Designing a nanobody against a TonB C-terminal domain

The target is a TonB C-terminal domain-containing protein from Photobacterium, possibly just one domain of the full protein.

Target sequence: MRHFLIVLFIMFSVSACSSRQDECNTVNNCAAKVVNRIQQNLILEQDYYGKKAVVNLSLDNKSNLEYVEVVENNGGPSFEKAIIKAVSSTFPYEPLLTLSESEYSEFMDIKLTITPFK

The binder is a nanobody, a single antibody domain with three binding loops, CDR1 to CDR3.

Starting sequence: EVQLVESGGGLVQAGGSLRLSCAASGRTDDLLVMGWFRQAPGKERTFVARIFVFGGNTYYADSVKGRFTISRDNAKNTVYLQMNSLKPEDTAIYYCAAGGVYAHVKDYKYWGQGTQVTVSS

Structure prediction before any mutation:
């Protein structure tokens, strides 16, 4: 069992701590991880720099993407496609499911502003 | 341009199952979503299910949730609709759609010719 295994490995807890450090367990830490994953999945083209998009998205209770809409975009249709590809590639994100019900509810409806910088 | 070809429709008794296929060809590398819509006699075309090409996230109309499963074979650019526990109300022409994102008919650019599904009681 993971709890019991952690107890048995307390003298070398570095591995278990390392695993927990890579996962999220607070609203703020989980939000940062989600943003980082979206950024890693977003393929930027030169003409996106200096542009802005606003995105609404929603997740179901298992962190699957239910809905995504780019509601503001001054970077053109290819910027919109890149964003939707990035968002849809990011979910499901199962570490969110370790949050309490009230904490998880913070992620069921998300609004993102995307402003690529050089 | 994208071409979509449905297959797998037919006549089935209530409680039965069918599997629809939709093969996509042409310029498919920019597609984000593939989905299924249906049109019952005398009714408007309505959403059934869709799947994201990236991430594989699925979404279903309430009337089919738990009975239908959408899936995709990336290697073949083919999407499937497994229809279980069929009811007479599922009788419709089923259309494959692509080139959209949202669960609304007007959002989709590309459509197949449709495949008839008839569920007898």
């Amino acid at each position: 069992m993971r709890h019991f295994l952690i107890v048995l490995f307390i003298m070398f807890s570095v591995s278990a701590c390392s695993s927990r450090q890579d996962e999220c367990n607070t609203v703020n830490n989980c939000a940062a991880k989600v943003v980082n994953r979206i950024q890693q999945n977003l393929i930027l083209e030169q003409d996106y720099y200096g542009k802005k998009a606003v995105v609404n998205l929603s997740l179901d209770n298992k962190s699957n993407l239910e809905y995504v809409e780019v509601v503001e975009n001054n970077g053109g249709p290819s910027f919109e496609k890149a964003i939707i590809k990035a968002v849809s590639s990011t979910f499901p994100y199962e570490p969110l499911l370790t949050l309490s019900e009230s904490e998880y509810s913070e992620f069921m409806d998300i609004k993102l502003t995307i402003t690529p910088f050089k | 341009e994208v071409q979509l070809v449905e297959s797998g429709g037919g006549l089935v008794q209530a409680g039965g199952s069918l599997r629809l296929s939709c093969a996509a060809s042409g310029r498919t590398d920019d597609l984000l979503v593939m989905g299924w819509f249906r049109q019952a006699p005398g009714k408007e075309r309505t959403f059934v299910a869709r799947i994201f090409v990236f991430g594989g996230n699925t979404y279903y109309a309430d009337s089919v949730k738990g009975r239908f499963t959408i899936s995709r074979d990336n290697a073949k650019n083919t999407v499937y609709l497994q229809m279980n526990s069929l009811k007479p109300e599922d009788t419709a022409i089923y259309y494959c759609a692509a080139g959209g994102v949202y669960a609304h008919v007007k959002d989709y650019k590309y459509w197949g010719q449709g495949t008839q599904v008839t569920v007898s009681s």

Numbering is sequential along each chain, with no antibody scheme. The site on the target combines a helix face (Glu80, Lys81, Ile84, Lys85, Ser88, Ser89), a strand (Glu66, Val68, Glu69, Val70) and nearby loop residues (Asp60, Asn64, Leu65, Phe91, Pro92). All structures here are computed, and every effect on binding is judged from those models rather than measured.

At the start, the binder's Leu32, Phe54 and Val101 rest on the helix, Phe52 spans helix and strand, and Tyr102 lies against target Glu69. Binder Arg50 and Asn57 hydrogen-bond to the target's backbone. Every substitution below is in the binder and is made on the best design so far.

The first design changes tyrosine 102 to phenylalanine in CDR3. On this prediction, binding would be much weaker. Tyrosine packs against target Glu69, whereas the variant cannot be placed on the target with confidence. Only a hydroxyl is removed, which suggests that it matters beside this acidic residue, though without a reliable model the reason is uncertain.

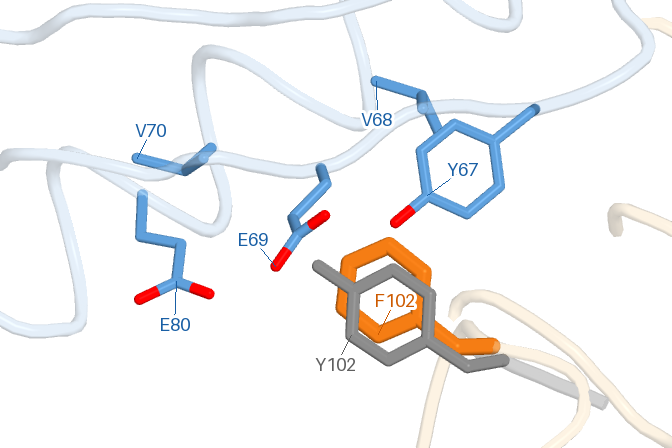
Tyrosine 102 to phenylalanine near target Val68, Glu69 and Glu80, with the old side chain gray, the new one orange and target residues blue. Throughout, dashed lines are the polar contacts of just the one model drawn; the text counts only contacts that most of the models share.

Changing aspartate 30 to methionine, in CDR1, leaves the predicted hold on the target far looser. Aspartate has no steady contact here, and methionine yields no trustworthy binding arrangement. Losing a negative charge near target Lys81 may hurt, but the contacts do not establish this.

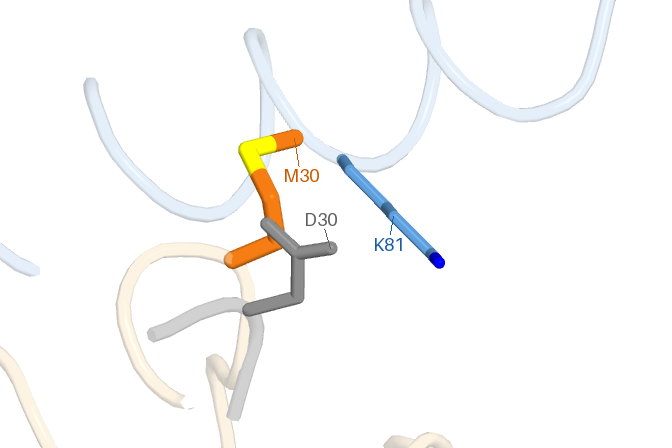
Aspartate 30 to methionine near target Lys81.

With asparagine 57 changed to serine in CDR2, the modelled binder plausibly binds better. Asparagine hydrogen-bonds to the backbone of target Leu65, Ser88 and Phe91. Serine keeps the bond and the packing at Leu65 and adds packing against Asn64. A shorter polar side chain may sit more comfortably against this loop, even with fewer hydrogen bonds. Ser57 is carried forward.

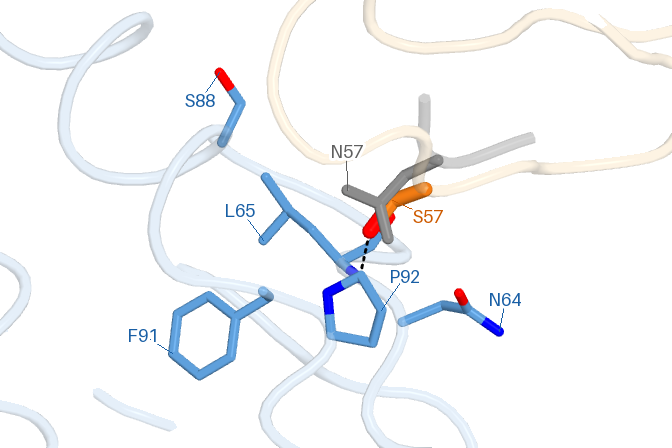
Asparagine 57 to serine among target Asn64, Leu65, Ser88 and Phe91.

For the leucine 32 to tyrosine variant, in CDR1, the computed interface binds much worse. Leucine covers target Lys81, Ile84 and Lys85, while tyrosine reaches only the first two. Binder Phe54 also trades Ser89 for Ser88, and binder Tyr59 leaves target Glu66. In these surroundings, the larger ring seems to disturb the fit along the helix.

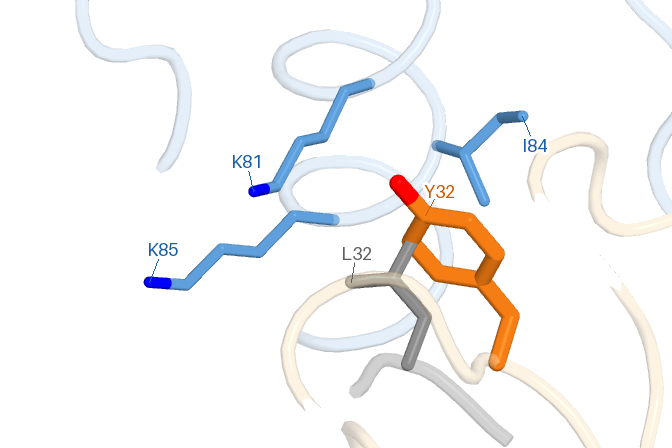
Leucine 32 to tyrosine beside target Lys81, Ile84 and Lys85.

Changing aspartate 107 to lysine in CDR3 would, by prediction, greatly weaken binding. The aspartate makes no lasting contact with the target, yet reversing its charge leaves the docking uncertain. The contacts offer no explanation, although an effect on the loop's own shape is possible.

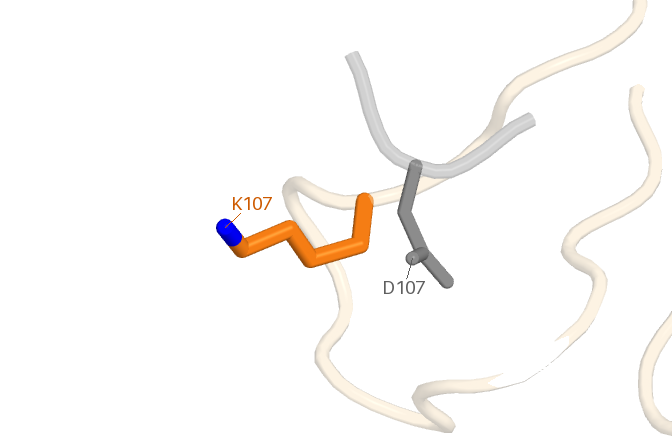
Aspartate 107 to lysine, with no target residue close enough to draw.

Substituting phenylalanine 52 to tryptophan in CDR2 leaves the modelled grip much looser. Phenylalanine sits on target Leu65, Val68 and Ser88, and tryptophan keeps all three while reaching Ile84 as well. The contacts do not account for the loss: touching more of a hydrophobic patch does not guarantee a better fit.

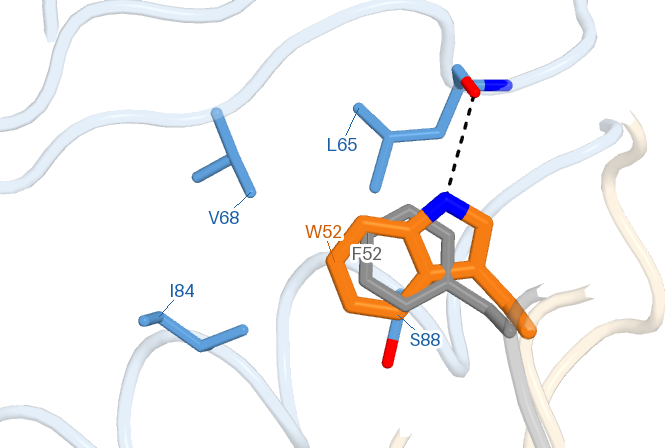
Phenylalanine 52 to tryptophan against target Leu65, Val68, Ile84 and Ser88.

With tyrosine 102 changed to alanine, the binder is expected to bind worse. The packing against target Glu69 disappears, and the methyl group finds nothing to replace it. The penalty is milder than with phenylalanine, which also lacks the hydroxyl, so that group alone cannot explain both results.

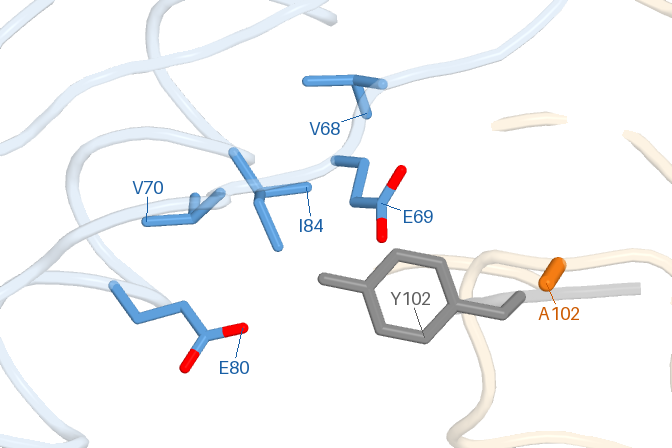
Tyrosine 102 to alanine near target Val68, Glu69, Val70 and Glu80.

For the serine 57 to threonine variant, predicted binding is far worse. Serine nestles against target Asn64 and Leu65, but threonine gives no dependable model of the complex. It still offers a hydroxyl, so the likely difficulty is its extra methyl group, branching close to the backbone in a tight space.

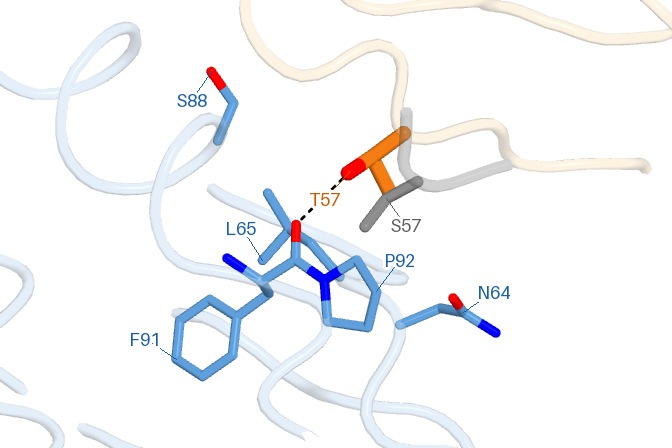
Serine 57 to threonine beside target Asn64, Leu65 and Phe91.

Changing phenylalanine 52 to methionine would make binding much weaker in this model. Methionine retains target Ser88 but loses Leu65 and Val68, although binder Tyr102 now reaches Val68. A flexible chain apparently covers this hydrophobic patch less well than the phenyl ring.

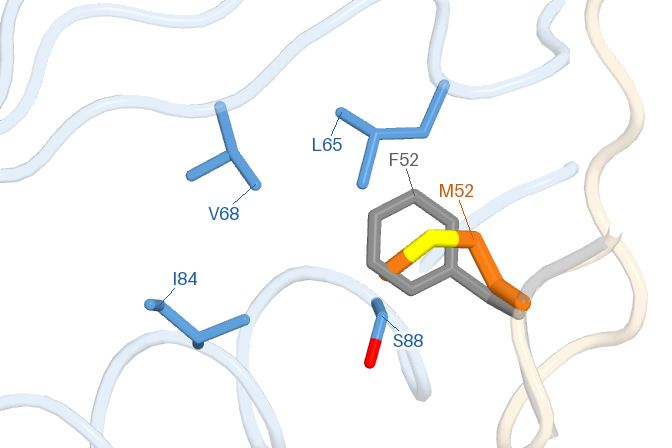
Phenylalanine 52 to methionine near target Leu65, Val68 and Ser88.

The next design combines phenylalanine 52 to tryptophan, phenylalanine 54 to tyrosine in CDR2, and valine 101 to serine in CDR3. Its predicted hold is far looser. Trp52 adds Ile84 packing and a hydrogen bond to the target's Leu65 backbone, and Tyr54 adds target Ser88, but Ser101 loses valine's contact with Ile84. The binder shifts: its Thr58 backbone bonds to target Asn64, while its Leu32 leaves both helix lysines and its Tyr102 leaves Glu69. Gains around CDR2 seem outweighed by losses in the other loops, though no single substitution can be blamed.

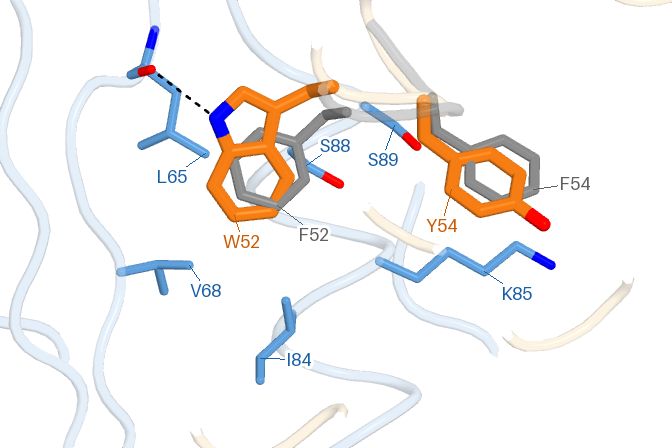
Phenylalanine 52 to tryptophan and phenylalanine 54 to tyrosine, with target Leu65, Val68, Ile84, Lys85 and Ser88.

With serine 57 changed to lysine, the models suggest much poorer binding. Serine's fit against target Asn64 and Leu65 gives way to an unreliable placement of the whole binder. Target Asp60 and Glu66 are nearby, but a long charged chain probably cannot be accommodated where a small polar one fits.

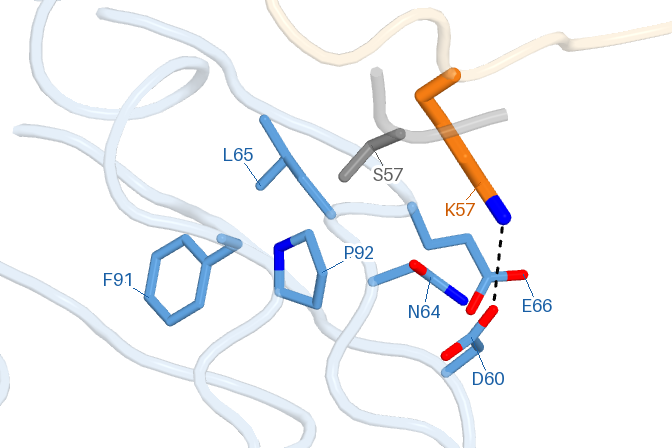
Serine 57 to lysine near target Asp60, Asn64, Leu65 and Glu66.

For the variant combining leucine 32 to tyrosine, phenylalanine 52 to tryptophan and histidine 104 to arginine in CDR3, the computed interface binds better. Tyr32 keeps all of leucine's helix contacts and hydrogen-bonds to the target's Lys81 backbone. Trp52 adds Ile84 packing and a bond to the Leu65 backbone. Arg104 only grazes target Glu69, where histidine had no steady contact. Elsewhere, the binder's Thr58 backbone bonds to Asn64, its Val101 reaches Lys81 and its Tyr102 reaches Val68.

Tyr32 and Trp52 each fared badly alone, so their value appears to depend on context. The two rings may settle together around target Ile84, or Arg104 may help; this design cannot separate those possibilities. All three substitutions are carried forward.

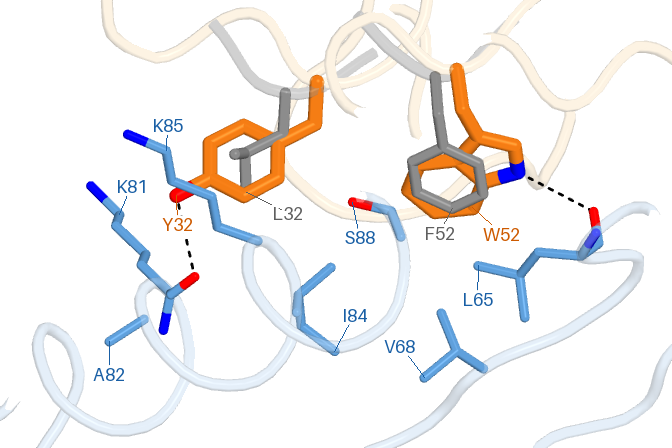
Phenylalanine 52 to tryptophan and leucine 32 to tyrosine, with target Leu65, Val68, Lys81, Ile84 and Lys85.

Changing valine 53 to tryptophan in CDR2, phenylalanine 54 to tyrosine and lysine 106 to glutamine in CDR3 would make predicted binding much weaker. Positions 53 and 106 have no steady target contact before or after. Tyr54 adds target Ser88 to Lys85 and Ser89, while binder Tyr102 loses Ile84. These small differences do not readily explain so large a drop.

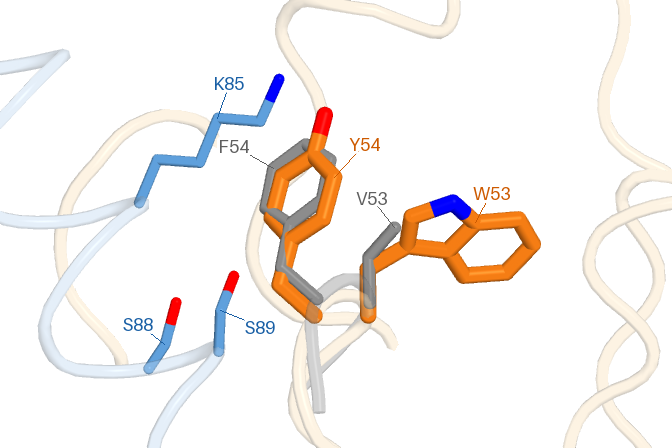
Phenylalanine 54 to tyrosine and valine 53 to tryptophan near target Lys85, Ser88 and Ser89.

Combining phenylalanine 54 to tyrosine, tyrosine 102 to alanine and lysine 106 to glutamine leaves the modelled hold far looser. In the best design so far, Tyr102 packs against target Val68, Glu69, Glu80 and Ile84, and hydrogen-bonds to Glu80 and the Val70 backbone. Alanine does none of this. Tyr54 again adds Ser88, and Gln106 stays clear of the target. Binder Tyr32 and Trp52 also lose helix contacts. The missing ring is a plausible cause, but it is not isolated here.

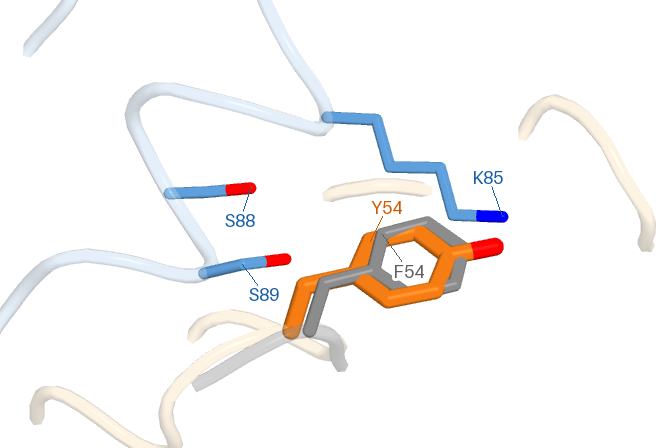
Phenylalanine 54 to tyrosine beside target Lys85, Ser88 and Ser89.

With tryptophan 52 changed to phenylalanine, glycine 100 to aspartate and valine 101 to isoleucine, the binder is expected to bind much worse. No convincing complex emerges to compare with Trp52's bond to target Leu65 or Val101's packing on Lys81 and Ile84. Gly100 has no steady contact, but replacing it could restrict the CDR3 backbone. The individual effects remain unknown.

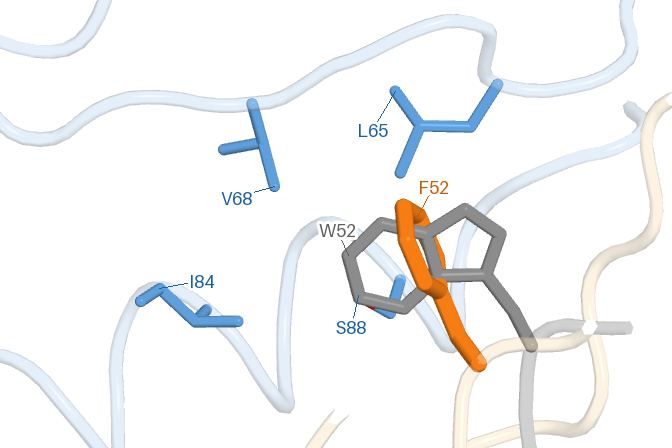
Tryptophan 52 to phenylalanine near target Leu65, Val68, Ile84 and Ser88.

For the alanine 103 to glycine variant, in CDR3, the predicted interface binds far worse. Neither residue steadily touches the target. However, binder Tyr102 loses its bond to the Val70 backbone and picks up target Tyr67, Phe54 picks up Ser88, and Val101 and Tyr32 each lose a helix lysine. Glycine's flexibility may unsettle the loop that presents Tyr102.

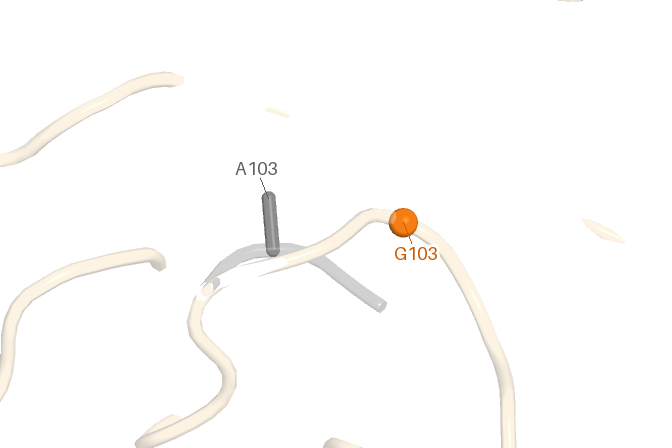
Alanine 103 to glycine, with the old binder overlaid on the new pose and no target residue close enough to draw.

Changing tyrosine 102 to alanine, now on its own in the best design so far, would greatly weaken predicted binding. A faint touch on target Val68 replaces the whole network across strand and helix. Binder Tyr32, Trp52 and Val101 each lose a helix contact too, and new contacts from Phe54 to Ser88 and Arg104 to target Tyr67 do not compensate. The penalty exceeds that of the same substitution earlier, probably because the tyrosine now does more.

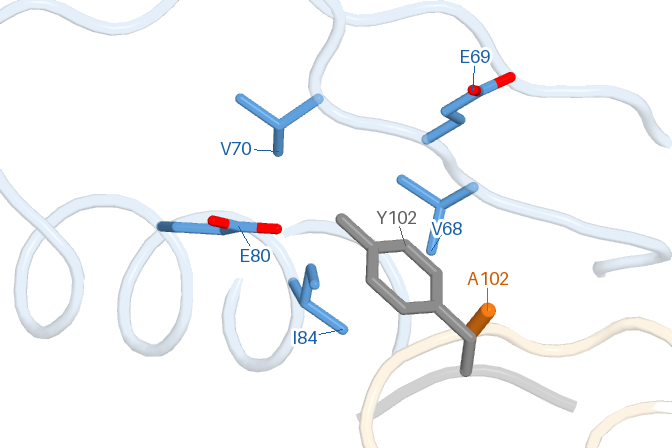
Tyrosine 102 to alanine among target Val68, Glu69, Val70, Glu80 and Ile84.

Changing tyrosine 32 to leucine, tryptophan 52 to phenylalanine and tyrosine 102 to proline leaves the computed hold much looser. Leu32 retains only target Ile84, Phe52 loses Ile84 and the Leu65 hydrogen bond, and Pro102 merely brushes Val68. Binder Arg50 gains a bond to the Leu65 backbone, but Thr58 loses Asn64 and Val101 loses Lys81. All three loops give up contacts, so the loss is probably shared.

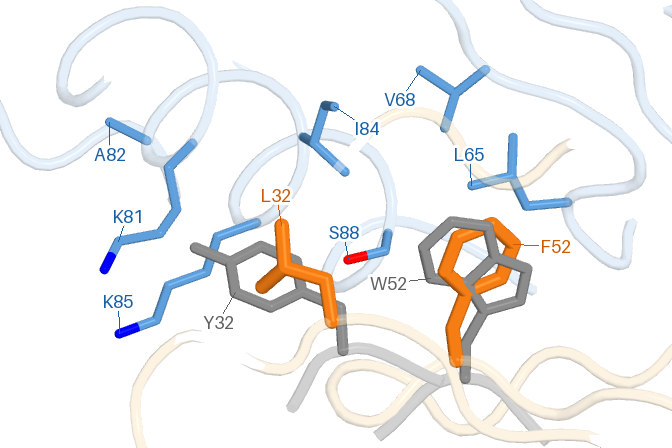
Tryptophan 52 to phenylalanine and tyrosine 32 to leucine, with target Leu65, Val68, Lys81, Ile84 and Lys85.

The best design overall carries leucine 32 to tyrosine, phenylalanine 52 to tryptophan, asparagine 57 to serine and histidine 104 to arginine. It is predicted to bind far better than the start, with moderate confidence in the modelled interface.

Final sequence: EVQLVESGGGLVQAGGSLRLSCAASGRTDDLYVMGWFRQAPGKERTFVARIWVFGGSTYYADSVKGRFTISRDNAKNTVYLQMNSLKPEDTAIYYCAAGGVYARVKDYKYWGQGTQVTVSS

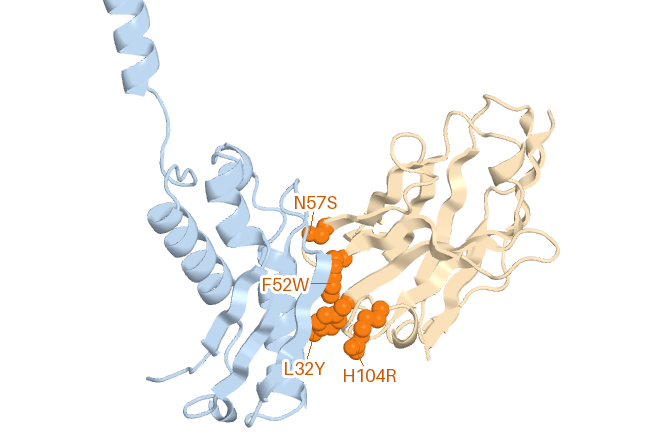
The whole final complex, with the target pale blue, the binder pale orange and side chains that differ from the start as orange spheres.

For this target, the predictions favor a binder that surrounds Ile84 with nonpolar surface and hydrogen-bonds to the exposed backbone nearby. Binder Tyr32 covers the helix and bonds to the Lys81 backbone, while Trp52 spans Leu65, Val68, Ile84 and Ser88. These two are favored as a set with Arg104, and neither helps when introduced alone. Binder Tyr102 links the strand to Glu80 and Ile84, and every replacement tried there fares worse.

Around this core, the models favor a small polar serine at binder position 57, bonding to the target's Leu65 and Phe91 backbone. Binder Arg50 and Thr58 bond to the Glu66 backbone and Asn64, Phe54 and Val101 pack on the helix, and Asp30 forms a salt bridge with target Lys81.

The predictions argue against branching or a long chain at binder position 57, methionine at 30 or 52, glycine at 103 and lysine at 107. Tyrosine at 54 appears only in unfavorable combinations, so its own effect is unresolved. Residues that make no steady contact deserve care too, since changing them can cost as much predicted binding as changing the interface itself.